Q: What surface does this 76-residue minibinder cover on its target, the Helicobacter urease accessory protein UreE?

The target sequence is: MIIERLVGNLRDLNPLDFSVDHVDLEWFETRKKIARFKTRQGKDIAIRLKDAPKLGLSQGDILFKEEKEIIAVNILDSEVIHIQAKSVAEVAKICYEIGNRHAALYYGESQFEFKTPFEKPTLALLEKLGVQNRVLSSKLDSKERLTVSMPHSEPNFKVSLASDFKVVVK

The starting binder is: GTVYIYDPETGEYVFKARLLMEDEDPEYTGTRSYLLLFETKEEAEDAVDFLRNKKGVIAEIINETPNGYEVFVEQR

Predicted starting complex, target first:
């Protein structure tokens, strides 16, 4: 089964009208345009999204929908640093420091709350800055991700990182 | 555009394909994925066999079209 476009989101329909199957994704898999997944019901799917969402696949995004059957995205819980800023100045510093590291940043549920994937260097940075934080298992939903206005250019040459083969434009 | 699979062990460009799509590892996981188009089934199968012998590589023909054979490649 090949999926070429999203066809909606579970939030916009009554899921009781359907048999809902899921593809479980890690947060860092949600921006892939080309992938192979096995659904919870054991179906093999291939995705190739020409117009993939820039922030990535979001919780409940529908990959496949027929009369009674849906395959939708579930983003797995992961280890997440929850960040609570106390002021606009602190928000600015958090966003600047996290952005400088090219780390993912997400809005939290309340004002001045943010989330970022757990990494030891990121946690150490927040502790050094004296920023209130806690680490817990939670969901990094792509719709809540802060945007980057300009992803960097792709070179015309591509070389794989493995020493065993390379894909080269020539 | 046109791409080649290069084998550093032999120093040769072993397969020619068209690059249909590419994922550039936007989350810095070390994973890269390609969607390659081969004109013939024999080339696609040979390329899949070659790639499957590489460490951490998934390769599979996922579609047949009038324009050729689409091969998914993922390198971890």
């Amino acid at each position: 089964m090949i999926i070429e476009r999203l066809v909606g989101n579970l939030r916009d329909l009554n899921p009781l009208d359907f048999s809902v199957d899921h593809v479980d994704l890690e947060w860092f898999e949600t921006r892939k345009k080309i992938a192979r997944f096995k659904t919870r019901q054991g179906k093999d799917i291939a995705i190739r999204l020409k117009d993939a969402p820039k922030l990535g696949l979001s919780q409940g995004d529908i990959l496949f929908k027929e009369e009674k059957e849906i395959i939708a995205v579930n983003i797995l819980d992961s280890e997440v640093i929850h960040i609570q800023a106390k002021s606009v100045a602190e928000v600015a510093k958090i966003c600047y420091e996290i952005g400088n590291r090219h780390a993912a940043l997400y809005y939290g549920e309340s004002q001045f709350e943010f989330k970022t994937p757990f990494e030891k260097p990121t946690l150490a940075l927040l502790e050094k800055l004296g920023v209130q934080n806690r680490v817990l298992s939670s969901k990094l939903d792509s719709k809540e991700r802060l945007t980057v206005s300009m992803p960097h250019s792709e070179p015309n040459f591509k070389v794989s990182l493995a020493s065993d083969f390379k894909v080269v434009v020539k | 555009g046109t791409v080649y699979i290069y084998d550093p062990e032999t120093g040769e460009y072993v397969f020619k394909a068209r690059l249909l799509m590419e994922d550039e590892d936007p989350e810095y996981t070390g994973t890269r994925s390609y969607l390659l188009l081969f004109e013939t089934k024999e080339e696609a199968e040979d390329a899949v066999d070659f790639l499957r012998n590489k460490k951490g590589v998934i390769a599979e023909i996922i579609n047949e079209t009038p324009n050729g054979y689409e091969v998914f490649v993922e390198q971890r």

A: It covers a patch rich in positive charge, including the target's Arg31, Lys32, Arg36 and Arg48 around nonpolar Ile34. It also covers the target's C-terminal stretch, from about Asp164 to Lys170, part of which pairs with the binder's first strand. All structures and binding effects here are predictions, not experimental findings. Each variant is compared with the template, meaning the best design so far.

Q: Do P26I, S33T and K55Y together improve recognition of the target?

A: No, recognition is predicted to worsen. In the template, loop residue Pro26 rests against the target's Arg31, strand residue Ser33 hydrogen-bonds to its Lys32, and the backbone of loop residue Lys55 bonds to its Asp164. The variant has no reliable bound structure, and no single replacement can be blamed. The starting design remains the template.

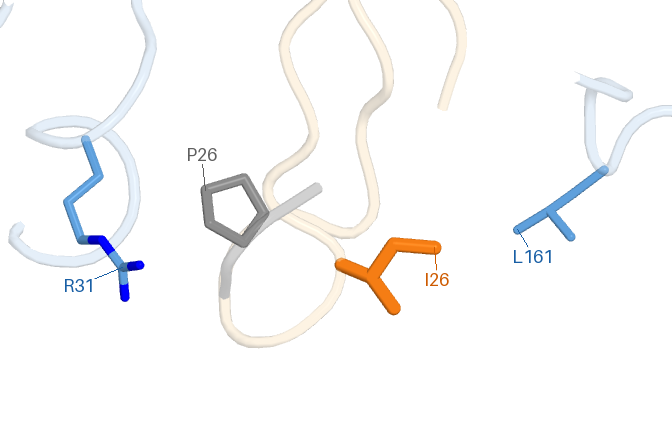
P26I laid onto the earlier design's pose near target Arg31 and Leu161, with the old side chain gray, the new one orange and target residues blue. These views use one predicted model apiece and draw its polar contacts as dashes; the text counts only contacts that most of the models share.

Q: I'm worried I62E might wreck binding. Should I be?

A: No, it is predicted to enhance binding greatly. On the binder's fourth strand, Ile62 touches the target's Ala46, whereas glutamate forms salt bridges with target Arg36 and Arg48. A negative charge between those arginines probably explains the gain, even though binder Glu60 loses its bridge to Arg36. Elsewhere, binder Glu24 no longer sits near the like-charged target Glu154, and binder Lys55 loses its backbone hydrogen bond. This variant becomes the template.

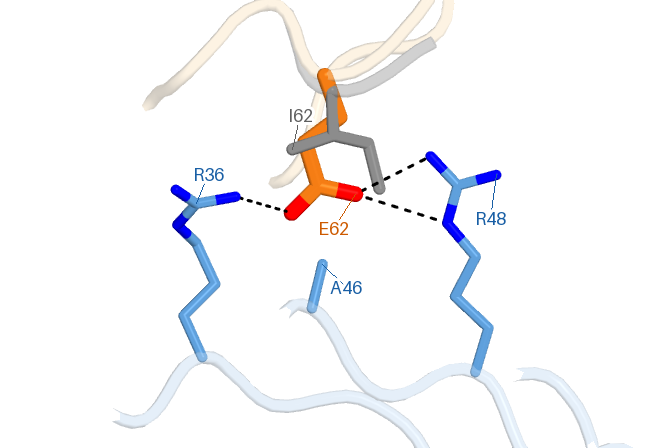
I62E with target Arg36, Ala46 and Arg48.

Q: Does F72L raise, lower or preserve binding?

A: It lowers predicted binding sharply. Phe72, on the binder's fifth strand, lies against the target's Ile34, Ala35 and Arg36. With leucine, the binder cannot be placed with confidence. Leucine is also nonpolar, so the broad, flat ring may be what this surface needs. Phe72 stays.

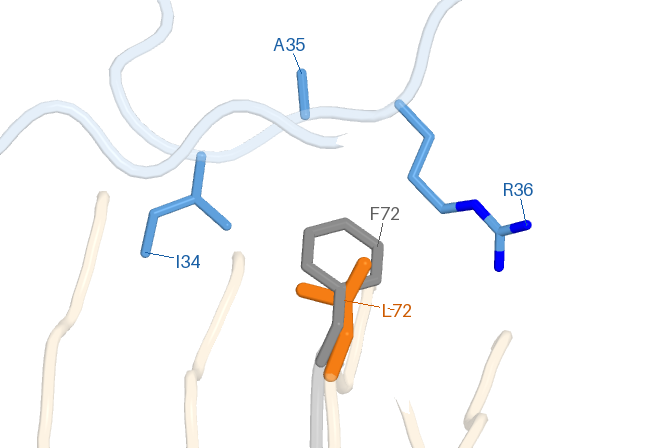
F72L with target Ile34, Ala35 and Arg36.

Q: Might the E27D variant be expected to bind more poorly?

A: No, similar binding is expected. The binder's loop residue Glu27 forms salt bridges with target Arg31 and Arg145, and the shorter aspartate keeps them. It still touches target Phe28, though it gives up packing against Trp27 and Arg31. Charge seems to matter more than reach here. The template keeps Glu27.

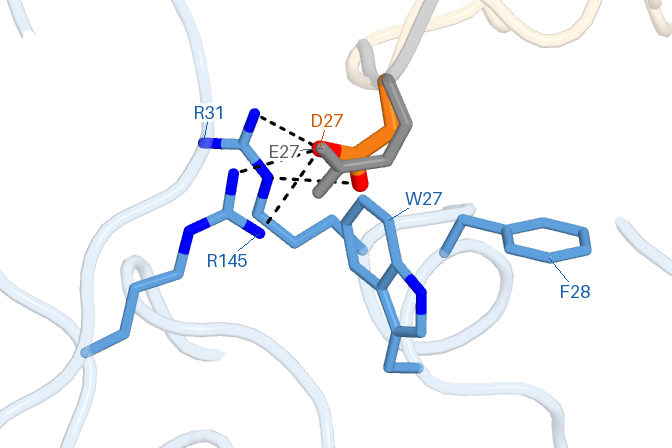
E27D with target Trp27, Phe28, Arg31 and Arg145.

Q: Does L35S confer improved recognition?

A: No, predicted recognition is far worse. Leu35, on the binder's third strand, leans on the target's Arg48, whose side chain has a nonpolar stem. Small, polar serine probably leaves that space poorly filled, although the variant yields no dependable complex to inspect. Leucine is retained.

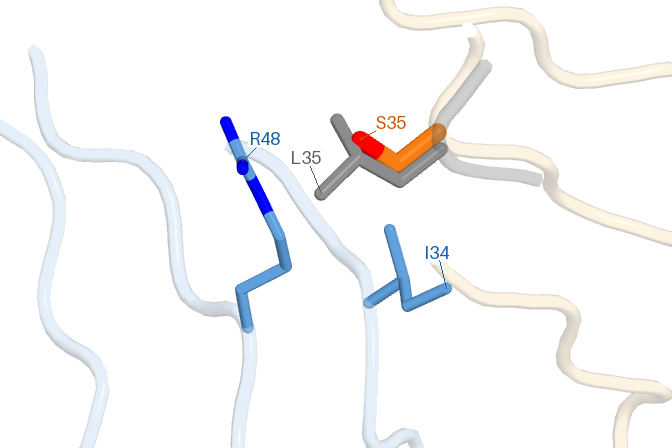
L35S with target Ile34 and Arg48.

Q: Should I worry that D23T might wreck binding?

A: Yes, binding is predicted to worsen greatly. Asp23, on the binder's second strand, lies along target residues Lys32 to Ile34 and hydrogen-bonds to the backbone of Lys33 and Ile34. Threonine branches close to its own backbone and may be unable to make such bonds, but its position on the target is uncertain. The template is unchanged.

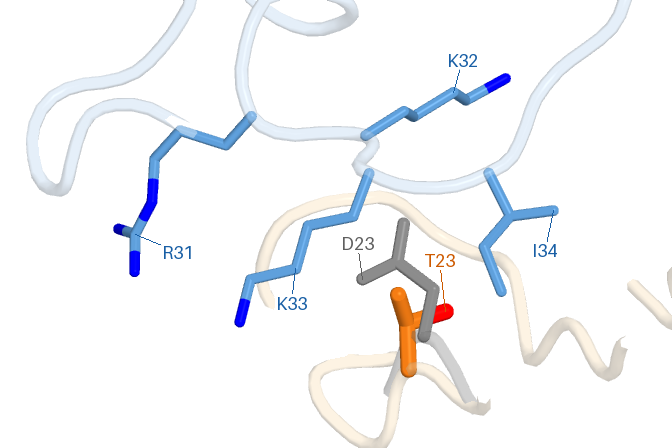
D23T with target Arg31, Lys32, Lys33 and Ile34.

Q: Tell me whether combining E24Y, Y28F and E62S raises, lowers or preserves binding.

A: It lowers predicted binding by a wide margin. In the template, Glu24 has no steady partner, loop residue Tyr28 touches target Pro155, and Glu62 bridges target Arg36 and Arg48. Losing the charge at binder position 62 is a plausible cause, but the replacements come together and give no trustworthy bound arrangement. None is kept.

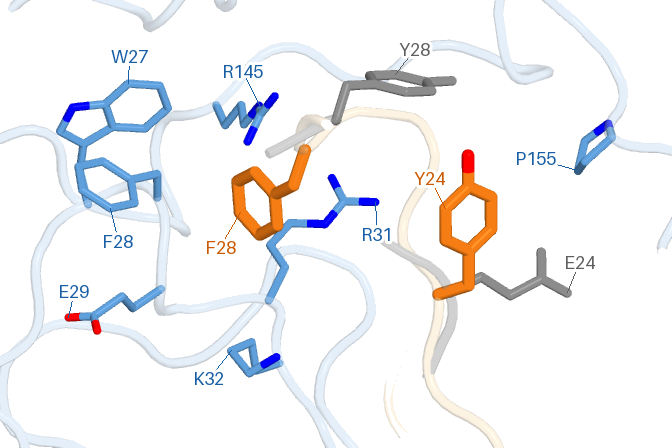
Y28F and E24Y with target residues including Phe28, Arg31, Lys32 and Pro155.

Q: Might D23Q be expected to weaken binding?

A: No, better binding is expected. Like aspartate, binder Gln23 touches target Lys32 and Lys33, but its hydrogen bonds go to the backbone of Arg31 and Lys33 in place of Lys33 and Ile34. A longer amide that both donates and accepts hydrogen bonds may suit this loop better. Nearby, binder Asp25 gains a salt bridge to target Lys32 and binder Tyr28 meets target Phe28, while binder Ser33 loses its bond to Lys32. This variant becomes the template.

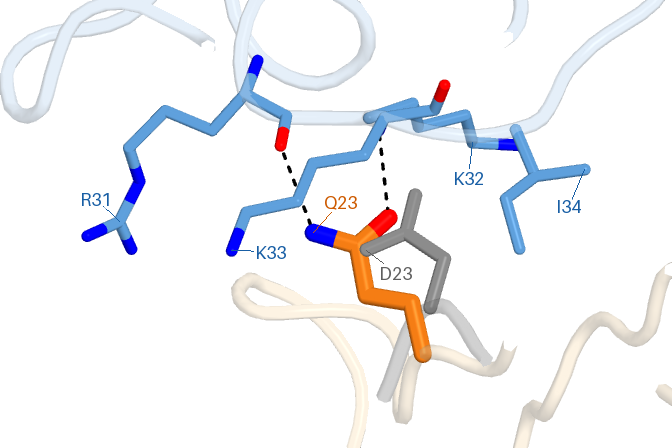
D23Q with target Arg31, Lys32, Lys33 and Ile34.

Q: Do Q23D, R52K and E62I together improve recognition?

A: No, recognition is predicted to be much worse. Binder positions 23 and 62 revert to their starting residues, while helix position 52 makes no steady contact either way. Asp23 returns to its earlier hydrogen bonds, and Ile62 touches target Ile2 but cannot form salt bridges with target Arg36 and Arg48. Undoing the earlier gains probably accounts for the drop, and the template stands.

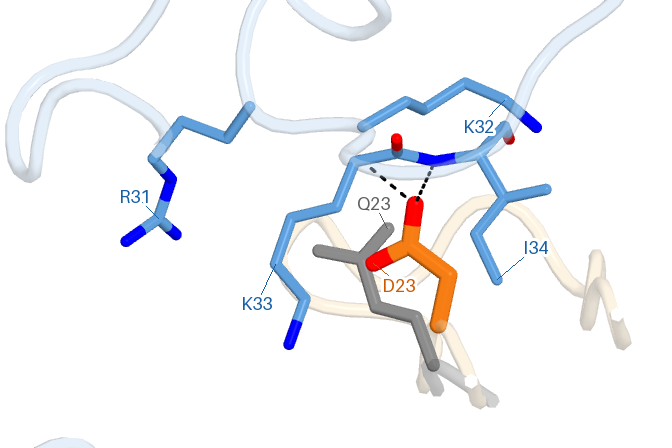
Q23D with target Arg31, Lys32, Lys33 and Ile34.

Q: I'm concerned L35M might spoil binding. Should I be?

A: Yes, binding is predicted to worsen. Binder Met35 keeps leucine's contact with target Arg48 and also reaches target Ile34, so the contacts do not explain the loss. Methionine's greater flexibility could carry a cost. Leu35 stays.

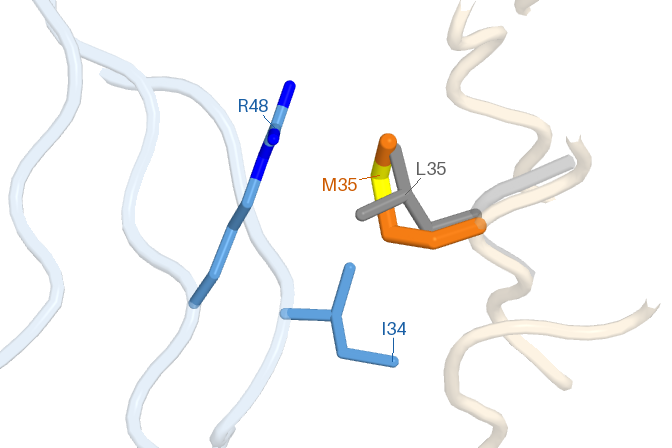
L35M with target Ile34 and Arg48.

Q: Does M21Y raise, lower or preserve binding?

A: It lowers predicted binding. Met21, on the binder's second strand, fits against target Ile34, Arg48 and Lys50, whereas tyrosine keeps only Ile34. A rigid ring may follow this surface less well than a flexible chain. Binder Lys54 also loses its hydrogen bond to the backbone of target Asp164. The template keeps Met21.

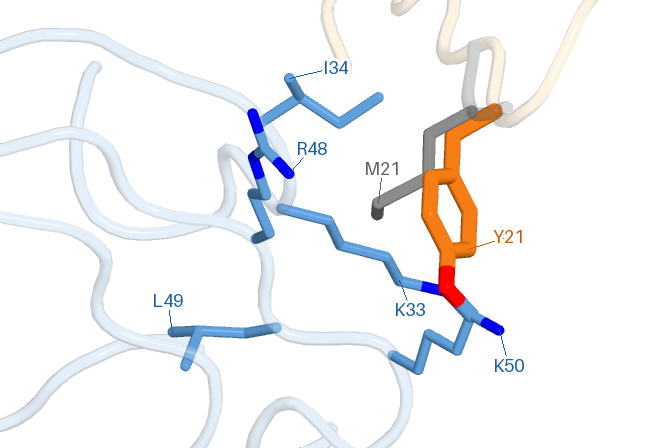
M21Y with target residues including Ile34, Arg48 and Lys50.

Q: Might a variant with T2I, K55E and Q75M bind more poorly?

A: No, binding is expected to be similar. Binder position 2 only grazes the target's tail with either residue. Glu55 loses the backbone bond that Lys55 makes to target Asp164 in this template, and neighbouring Lys54 loses its bond too. On the binder's fifth strand, Met75 keeps glutamine's contact with target Phe165 and adds Val167. These changes may offset each other or simply matter little. None is carried forward.

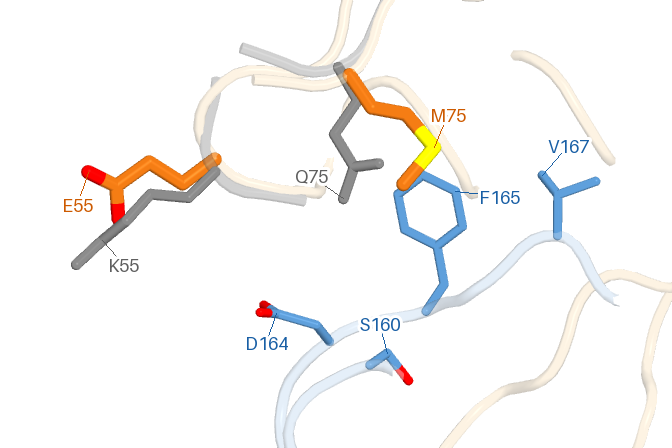
Q75M and K55E with target Ser160, Asp164, Phe165 and Val167.

Q: Does K55R confer improved recognition?

A: No, predicted recognition is essentially unaffected. Binder Arg55 keeps the positive charge but only brushes target Asp164, and the hydrogen bonds from binder positions 54 and 55 to that residue disappear. This suggests that they contribute little. The template keeps Lys55.

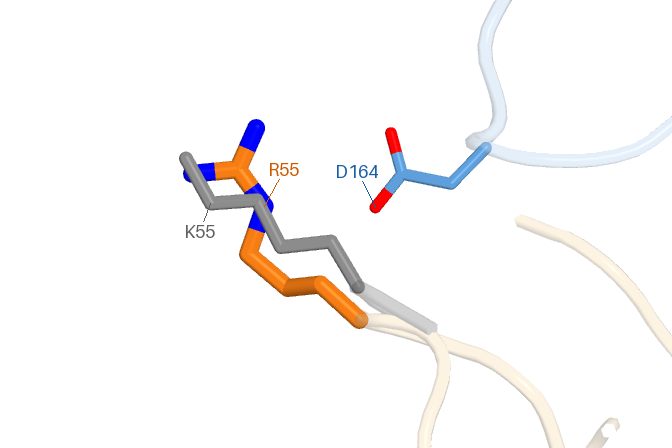
K55R with target Asp164.

Q: I'm worried F72S might wreck binding. Is that justified?

A: Yes, binding is predicted to worsen severely. Serine offers little to replace the binder's ring against target Ile34, Ala35 and Arg36, and no convincing complex emerges. Together with the leucine result, this points to a need for a large nonpolar face. Phe72 remains.

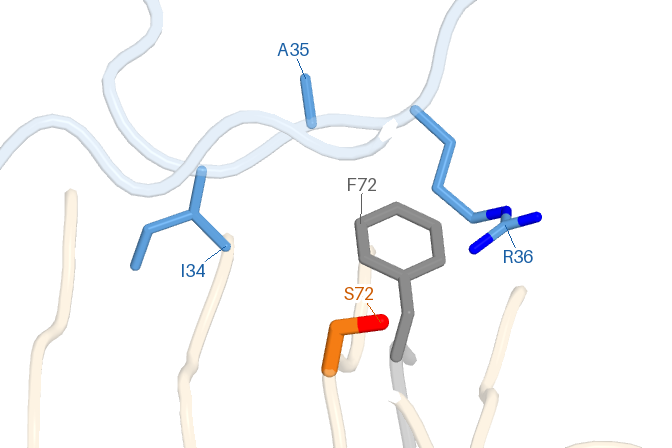
F72S with target Ile34, Ala35 and Arg36.

Q: Indicate whether E62L raises, lowers or preserves binding.

A: It lowers predicted binding greatly. Binder Leu62 touches target Ala46, as the original isoleucine does, and the salt bridges from this position to target Arg36 and Arg48 vanish. Binder Glu60 regains its bridge to Arg36, apparently a poor substitute. Because this replacement comes alone, it strengthens the case for a negative charge at position 62. Glu62 stays.

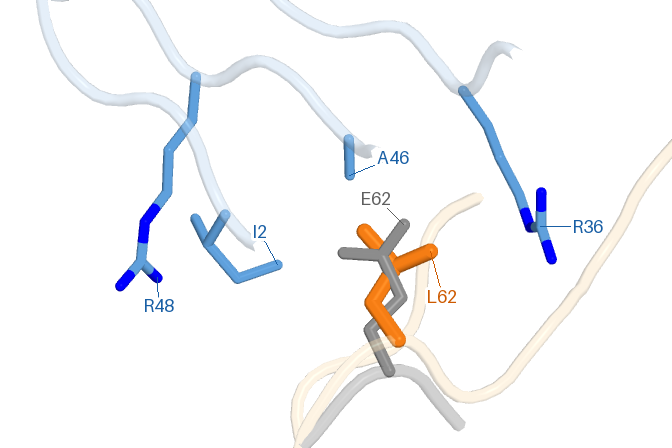
E62L with target Ile2, Arg36, Ala46 and Arg48.

Q: Might T2F, V3L and R32D together be expected to weaken binding?

A: No, about the same binding is expected. On the binder's first strand, Phe2 turns a glancing contact into a backbone hydrogen bond with target Lys170, while Leu3 keeps target Val167 and Val169 but loses Val168. On the third strand, Asp32 removes Arg32's like-charge encounter with target Lys158 without finding a steady partner. However, binder Asp25 and Tyr28 lose their contacts with target Lys32 and Phe28, perhaps cancelling any benefit. The template is unchanged.

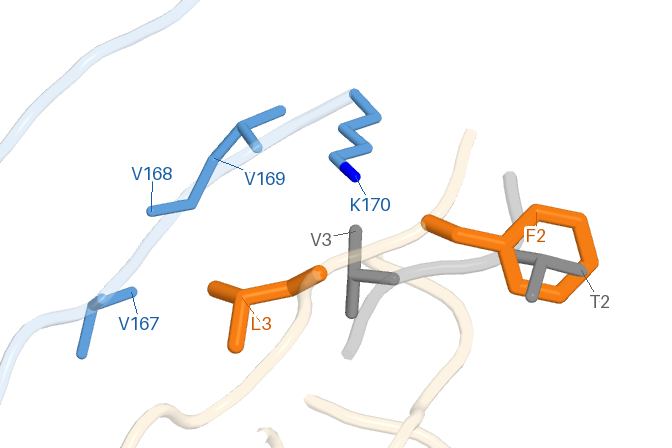
V3L and T2F with target Val167, Val168, Val169 and Lys170.

Q: Do D49N, L51V and K54Y together improve recognition?

A: Yes, recognition is predicted to improve. In the binder's helix, position 49 has no steady target contact before or after, and Val51 touches target Phe165 as leucine does. In the following loop, Tyr54 loses lysine's hydrogen bond but still lies against target Asp164 and Phe165. Binder Phe50 and Val73 now also meet Phe165, and binder Gln75 bonds to its backbone. A snugger enclosure for that ring may explain the gain, though no single replacement can take the credit. This variant becomes the template.

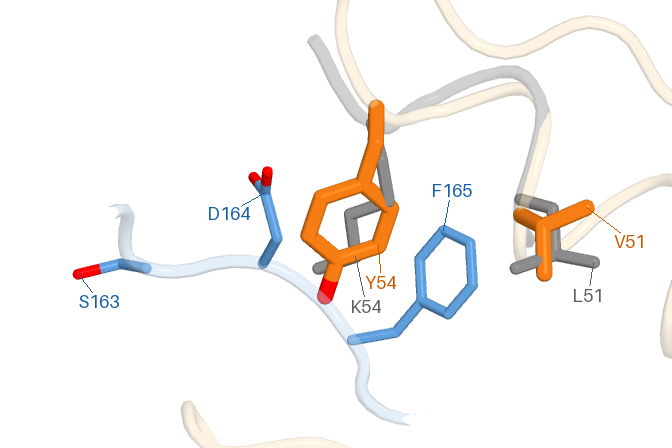
K54Y and L51V with target Ser163, Asp164 and Phe165.

Q: Which design is best overall?

A: The one carrying D23Q, D49N, L51V, K54Y and I62E. It is predicted to bind far better than the start, with a confidently modelled interface.

Its sequence is: GTVYIYDPETGEYVFKARLLMEQEDPEYTGTRSYLLLFETKEEAEDAVNFVRNYKGVIAEIENETPNGYEVFVEQR

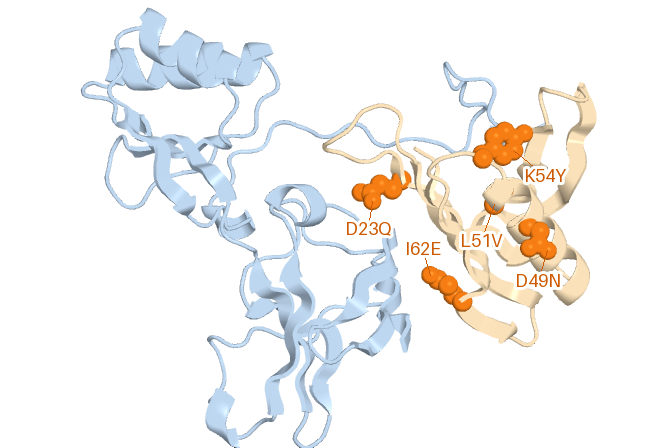
The whole final complex, with the target pale blue, the binder pale orange and side chains that differ from the start as orange spheres.

Q: What does this target want from a binder?

A: On the positive patch, the predictions favor well-placed acids: binder Glu62 between target Arg36 and Arg48, and either glutamate or aspartate at binder position 27, facing target Arg31 and Arg145. Along the backbone of the target's Arg31 to Lys33 loop, they prefer neutral glutamine at binder position 23. Around target Ile34 and the neighbouring arginines, they favor the particular nonpolar shapes of binder Phe72, Leu35 and Met21.

At the target's tail, the favored design keeps the strand pairing through binder Tyr4 and Tyr6, and surrounds target Phe165 with aromatic and aliphatic side chains, including binder Phe50, Val51, Tyr54 and Val73. Binder position 55 accepts arginine as well as lysine.

The predictions argue against removing the charge at binder position 62, shrinking Phe72, exchanging Leu35 for serine or methionine, and placing threonine at position 23 or tyrosine at position 21.